Engineer: The target is a TonB-dependent receptor plug domain-containing protein from Hymenobacter sp. APR13, possibly just one domain of it.

Target sequence: MGPRQAPGTIQLSQDLVLLANQTIAVRDLKSIVVTSDQYAGAVRGRGVSSGAGNIVLTYKSAAREAAFPVVIQSAQELQLLRDLSAYWRSQQVTALVMD

Starting minibinder: MARRLTEAEREFIALWEARGGSGPPLILRGLPADSPEARRAYRRNKRRRRRAIREYLSSPEGRRAARRR

Analyst: All the structures and binding outcomes here come from computation, and none has been measured.

Engineer: The starting design is our reference. Its F12, in the first helix, rests against target Q11, S13, L16 and L18. What does F12Y do?

Analyst: Predicted affinity is essentially unchanged, so the reference stays. Tyrosine keeps target Q11 and L18 but lets go of S13 and L16. The site seems to tolerate either aromatic ring, with no benefit from the hydroxyl.

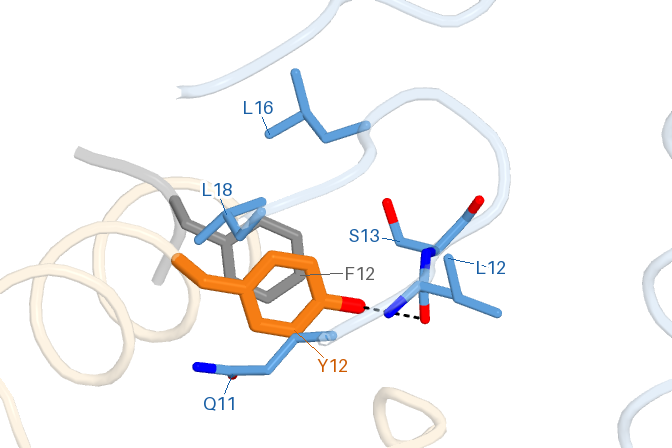
F12Y beside target Q11, S13, L16 and L18, with the old side chain gray, the new one orange and target residues blue. Dashes in these pictures mark polar contacts in a single prediction; the text goes by what most predictions agree on, which may be fewer bonds.

Engineer: In the binder's second helix, I53 touches target V33. How about I53K?

Analyst: That is computed to be unfavorable. Lysine still reaches target V33 and adds T94, but a charge probably sits poorly against this largely nonpolar stretch of strand.

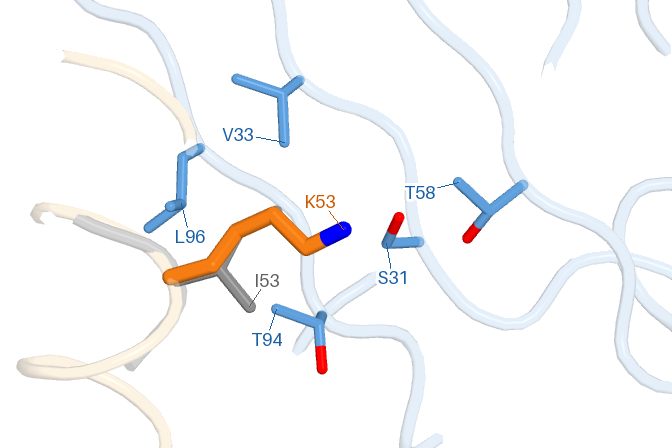
I53K near target V33, T94 and L96.

Engineer: What about A8Y/Y42H/N45E/R48L? Binder A8 grazes target L18, and Y42 lies against N54 and A67 while hydrogen-bonding to E65. Binder N45 meets target T35, and R48 meets M98.

Analyst: Predicted affinity decreases sharply. The new Y8, E45 and L48 all gain contacts, but H42 only brushes target N54, and binder Y56 loses target R89 and L96. Losing the tyrosine's interactions at 42 may matter, though the swaps can't be separated.

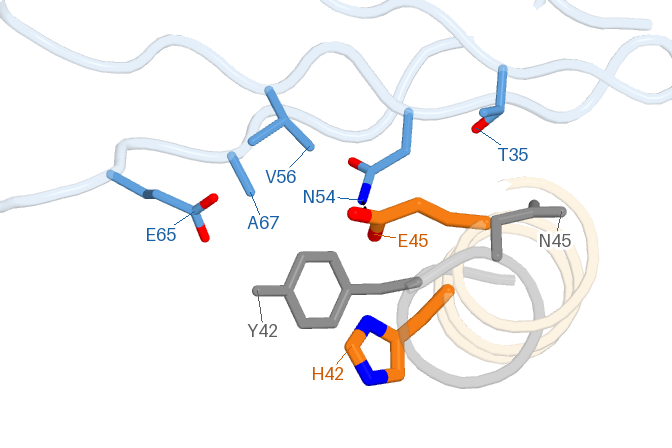
N45E and Y42H with target T35, N54, V56, E65 and A67.

Engineer: On the binder's strand, I27 touches target T9 and Q11. L28 pairs its backbone with target I10 and nestles against I72, E77 and L81. What happens with I27H/L28R?

Analyst: It is expected to hurt badly, and the model cannot place this binder reliably. With no contacts to trust, I can only suggest that arginine's charge is ill suited to the space leucine fills.

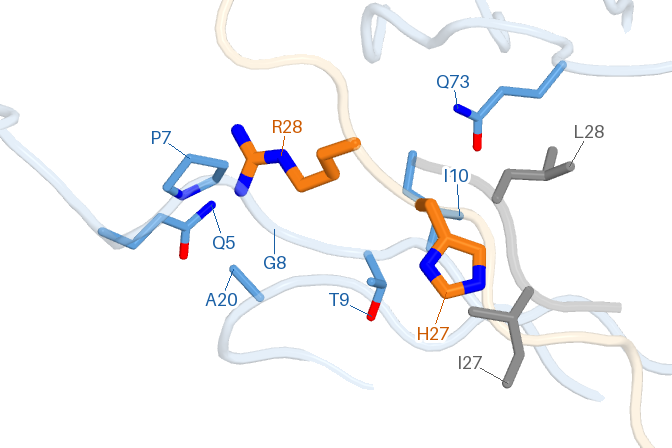
L28R and I27H laid onto the earlier design's pose, near target T9, I10 and Q73.

Engineer: And Y42S alone, replacing the binder tyrosine that meets target N54, E65 and A67?

Analyst: Predicted affinity decreases. Serine barely reaches target N54, and both the A67 packing and the E65 hydrogen bond disappear. This isolates position 42, which appears to need the ring's reach, its hydroxyl or both.

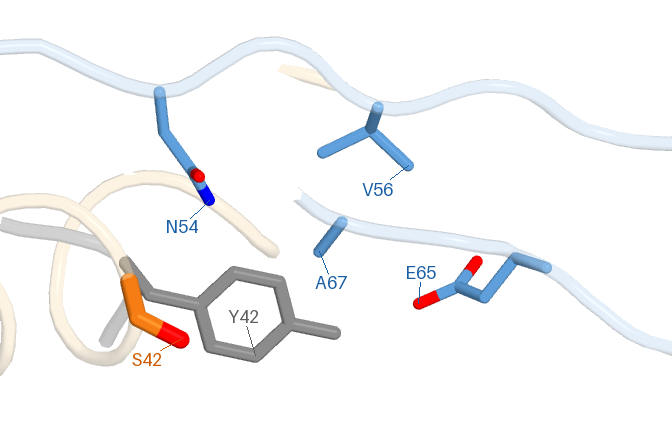
Y42S with target N54, V56, E65 and A67.

Engineer: How does L28V/I53F fare? Binder L28 sits against target I72, E77 and L81, and I53 against V33.

Analyst: The pair is computed to be unfavorable, and the binder shifts. V28 keeps its backbone bond but packs only against target V70, while F53 moves to target S31 and T94. Valine may be too short, or phenylalanine too bulky.

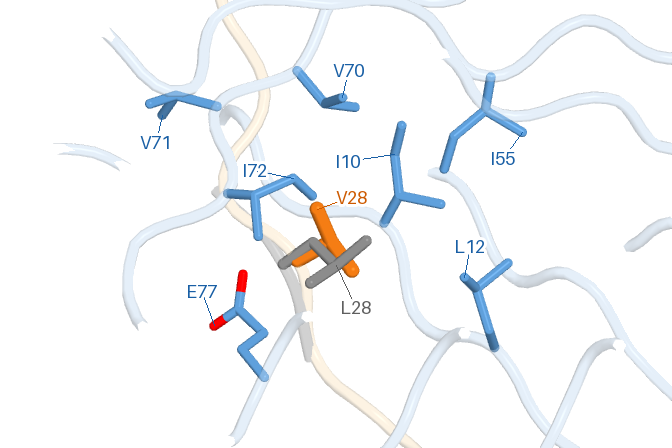
L28V among target I10, V70, I72 and E77.

Engineer: Binder L26 pairs its backbone with target L12 and packs against L12, L80 and L81. P32, in a loop, skims target P69. What of L26K/P32S?

Analyst: These swaps are expected to hurt. K26 retains only target L80 and loses the backbone pairing, while S32 remains peripheral. A charge among those leucines is the likelier cause, though it isn't tested alone.

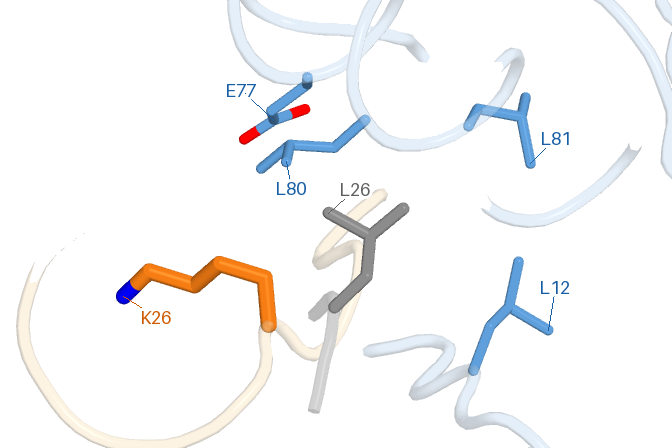
L26K near target L12, E77, L80 and L81.

Engineer: Consider L15F/R49Y. Binder L15 touches target L16, and R49 lies across target V33 and V56, forming a salt bridge with E65.

Analyst: Predicted affinity decreases steeply, with no dependable binding arrangement. Tyrosine cannot replace arginine's charge pairing, which might contribute, but so might the larger residue at 15.

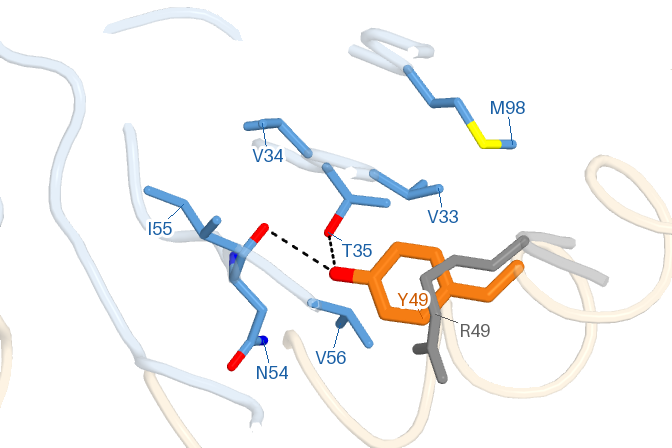
R49Y near target V33, T35, V56 and M98.

Engineer: What about A8H/A41S? These binder alanines only graze target L18 and N54, respectively.

Analyst: Predicted affinity increases, and this design becomes the reference. H8 has no persistent target contact, while S41 lightly touches target T35, A52, G53 and N54. A small polar residue may suit that spot, but such faint contacts don't explain the gain.

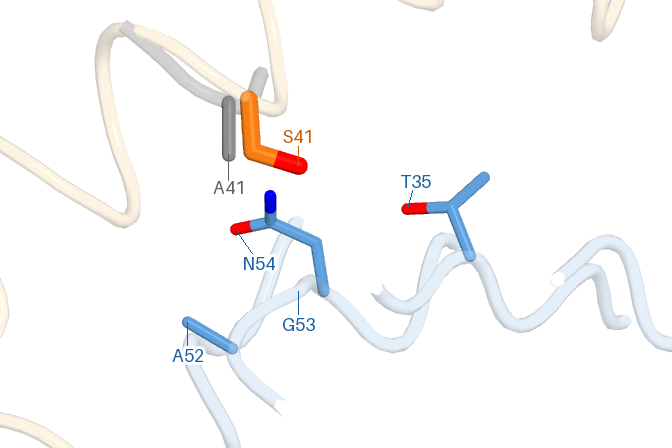
A41S beside target T35, A52, G53 and N54.

Engineer: In this reference, binder A38 touches target P69 and makes a backbone hydrogen bond to N54. Y42 packs against target V56 and A67 and still bonds to E65. What does A38S/Y42E do?

Analyst: It is computed to be strongly unfavorable. S38 barely meets target P69, and binder E37 loses target S50 and A52. E42 hydrogen-bonds to target N54 but gives up the ring's packing, and it may also be repelled by E65.

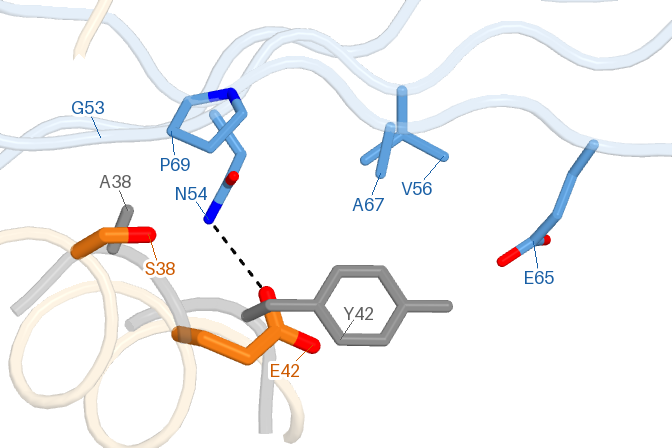
Y42E and A38S with target N54, V56, E65, A67 and P69.

Engineer: And I27H/L28Y? Binder I27 rests on target T9 and Q11, while L28 pairs with I10 and touches I72 and E77.

Analyst: Here predicted affinity decreases. H27 gains a hydrogen bond to target Q11. Y28 packs against target L12, E77 and L81 but loses the backbone bond to I10, so the ring may be too large to keep the strands aligned.

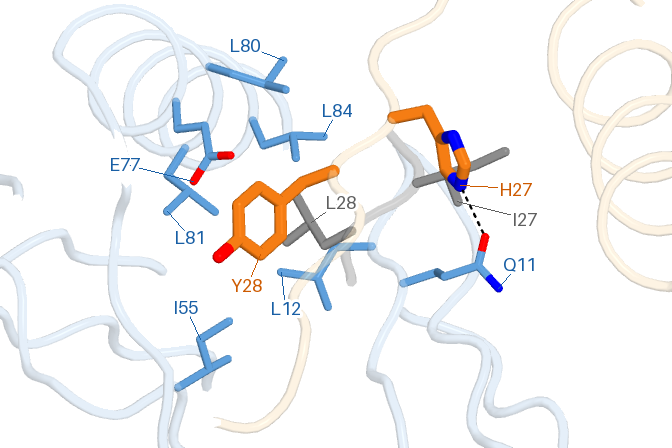
L28Y and I27H near target Q11, L12, E77 and L81, with the old binder laid onto the new pose.

Engineer: Binder I53 now touches target V33 and T94. What does I53V change?

Analyst: Predicted affinity holds about level, and the reference stands. Valine keeps target T94 and loses V33. Set beside the lysine result, this suggests that staying nonpolar matters more than that particular contact.

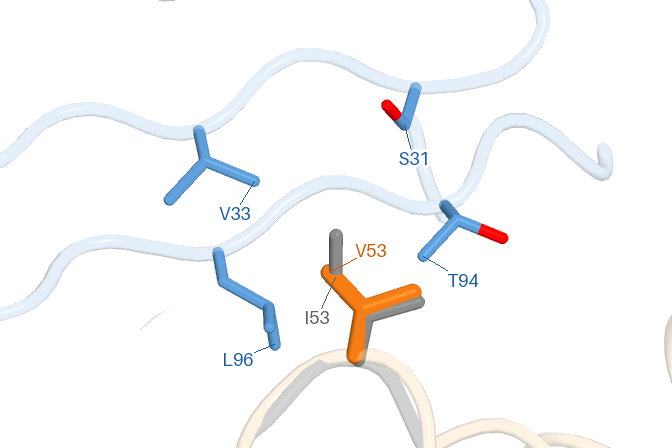
I53V with target S31, V33, T94 and L96.

Engineer: What about L26K/L28A? Binder L26 meets target L12, L80 and L81, and L28 meets I10, I72 and E77.

Analyst: That is expected to hurt a great deal. The binder shifts, and K26 leaves the target leucines for Q11. A28 keeps its backbone bond but packs only against target V70. Removing both leucines probably strips the strand of its hydrophobic anchor.

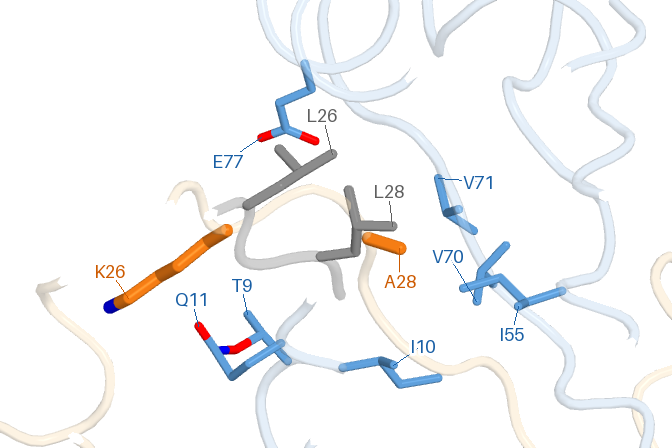
L28A and L26K near target I10, Q11, V70 and E77.

Engineer: Take P25N/G30K/Y42E/I53V. Binder P25 skims target Q11, L12 and S13, and G30 bonds to G8 through the backbone. Y42 meets target V56, E65 and A67, and I53 meets V33 and T94.

Analyst: The computed effect is very unfavorable, and the binder moves. N25 hydrogen-bonds to target Q11, K30 adds packing along G8 to I10, and V53 makes only light contact. E42 again trades the tyrosine's interactions for target N54. Given the serine result at 42, that is a plausible contributor.

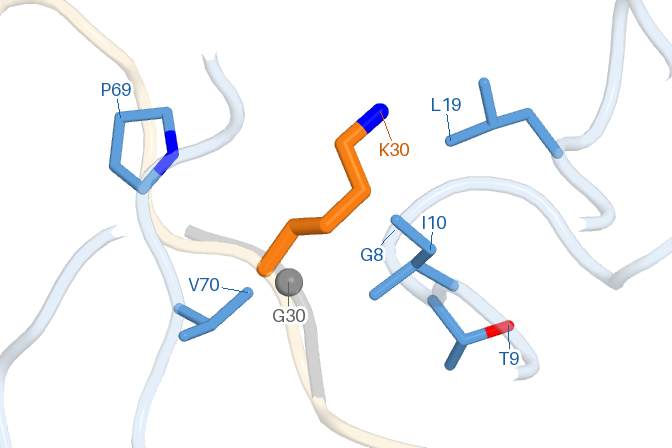
G30K beside target G8, T9 and I10.

Engineer: How about L26E/G30N/N45D/R48I? Binder L26 sits among target L12, L80 and L81, G30 pairs with G8, N45 touches T35, and R48 touches M98.

Analyst: Predicted affinity decreases greatly, and no trustworthy complex emerges. Glutamate at 26 would put a negative charge among the target's leucines and near its E77, but any of the other swaps could share the blame.

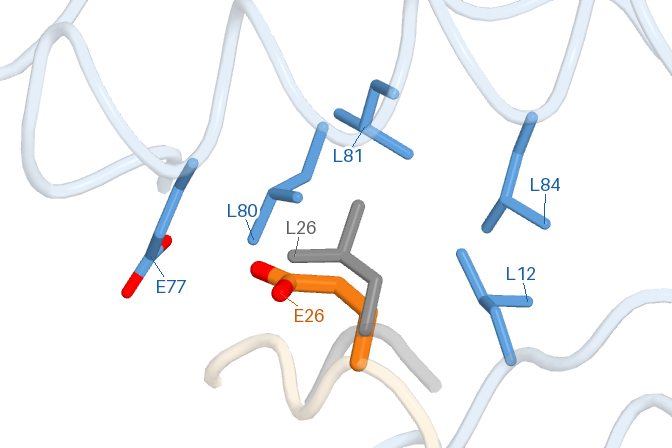
L26E near target L12, E77, L80 and L81.

Engineer: In the binder's loops, S22 has no lasting target contact and A33 just brushes target P69. What does S22Y/A33Y do?

Analyst: It is computed to be roughly neutral, so the reference is kept. Y33 packs against target P69 and Y22 grazes Q14, while binder F12 loses target Q11 and L18. The gains and losses may cancel.

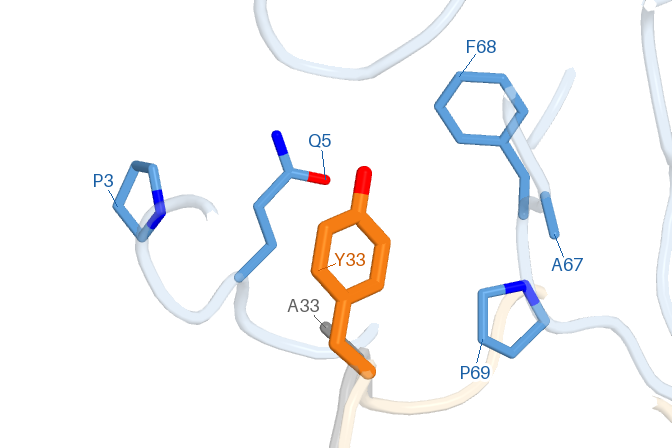
A33Y near target A67, F68 and P69.

Engineer: And I27F/R48Y, where binder I27 touches target T9 and Q11, and R48 lies on M98?

Analyst: The pair is expected to hurt substantially. F27 keeps the same partners, Y48 hardly reaches target M98, and binder E37 loses target S50 and A52. A rigid ring may fit worse than arginine's flexible chain, but the contacts don't clearly account for so large a drop.

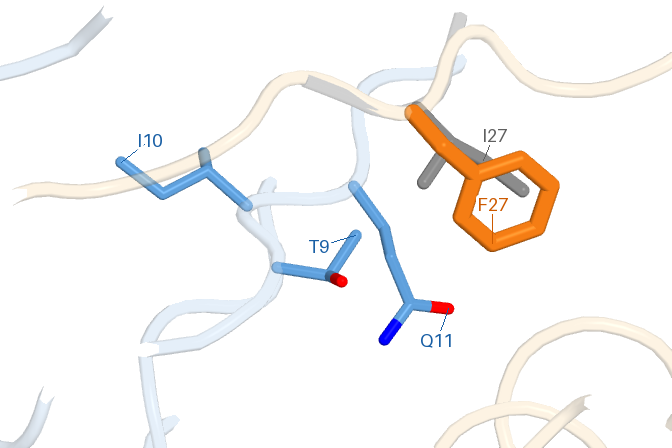
I27F with target T9, I10 and Q11.

Engineer: Just before the binder's strand, P25 lightly touches target Q11, L12 and S13. What about P25L?

Analyst: It is expected to help, and this design becomes the reference. Leucine makes the same light contacts, but binder H8 now meets target N21, and binder E9 packs against and hydrogen-bonds to target T9. Removing proline's backbone constraint may let the first helix settle better.

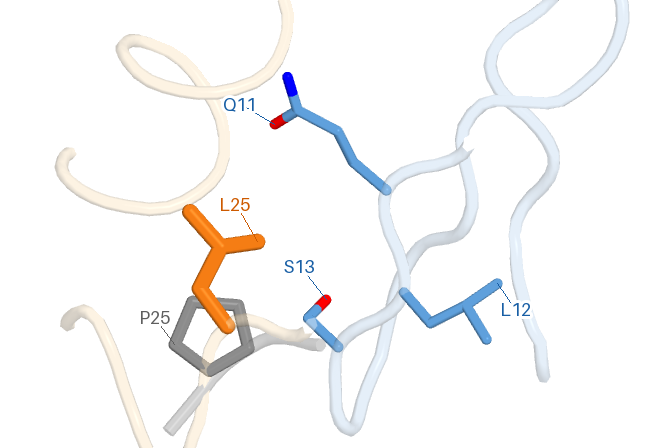
P25L beside target Q11, L12 and S13.

Engineer: What does G21R/S22K/A33M/R39Q do? Binder G21 and R39 have no stable target contact, S22 grazes target Q14, and A33 grazes P69.

Analyst: Predicted affinity increases, making this the reference. M33 packs against target F68 and P69, a nonpolar patch that should suit methionine. R21 and Q39 make no steady contact, and K22 still only grazes Q14. Methionine is the visible gain, but it isn't isolated, and the design with tyrosine there came out level.

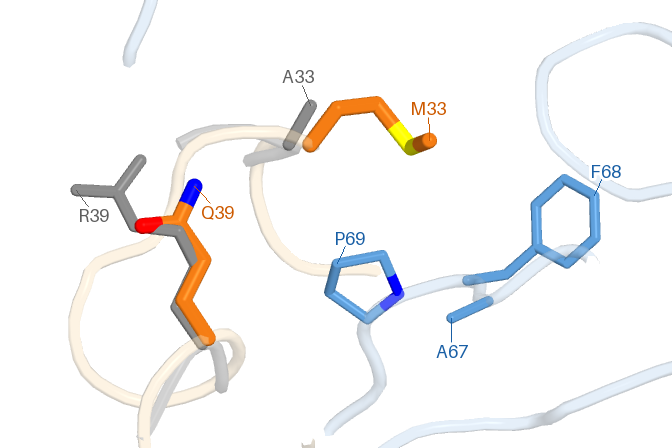
A33M and R39Q with target A67, F68 and P69.

Engineer: Which design is best overall?

Analyst: That one, carrying A8H/G21R/S22K/P25L/A33M/R39Q/A41S. Its predicted affinity is far higher than the starting design's, and its interface is modelled with confidence.

Final sequence: MARRLTEHEREFIALWEARGRKGPLLILRGLPMDSPEAQRSYRRNKRRRRRAIREYLSSPEGRRAARRR

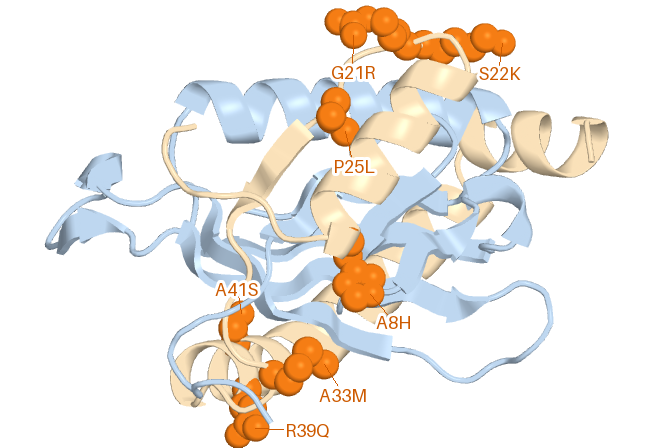
The whole final complex, with the target pale blue, the binder pale orange and side chains that differ from the start as orange spheres.

Engineer: So what does this target want from a binder?

Analyst: The predictions favor a binder strand and adjoining loop, residues 26 to 31, whose backbone pairs with target G8, I10, L12, P69 and V71. They favor leucine at binder 26, against target L12, L80 and L81, and at 28, against I10, V70 and I72. Every design replacing either leucine fares worse, though always with other swaps present.

Along the binder's second helix, they favor tyrosine at 42, reaching target V56, E65 and A67, and isoleucine or valine at 53, near V33 and T94. Binder R49, paired with target E65, and R48, lying on M98, look worth keeping, on less direct evidence. In the first helix, position 12 accepts phenylalanine or tyrosine.

The predicted gains come from the margins: leucine in place of proline at binder 25, and combinations that include serine at 41 or methionine at 33. The swaps to avoid are those that put a charge at 26, 28 or 53, change the size of residue 28, or take away the tyrosine at 42.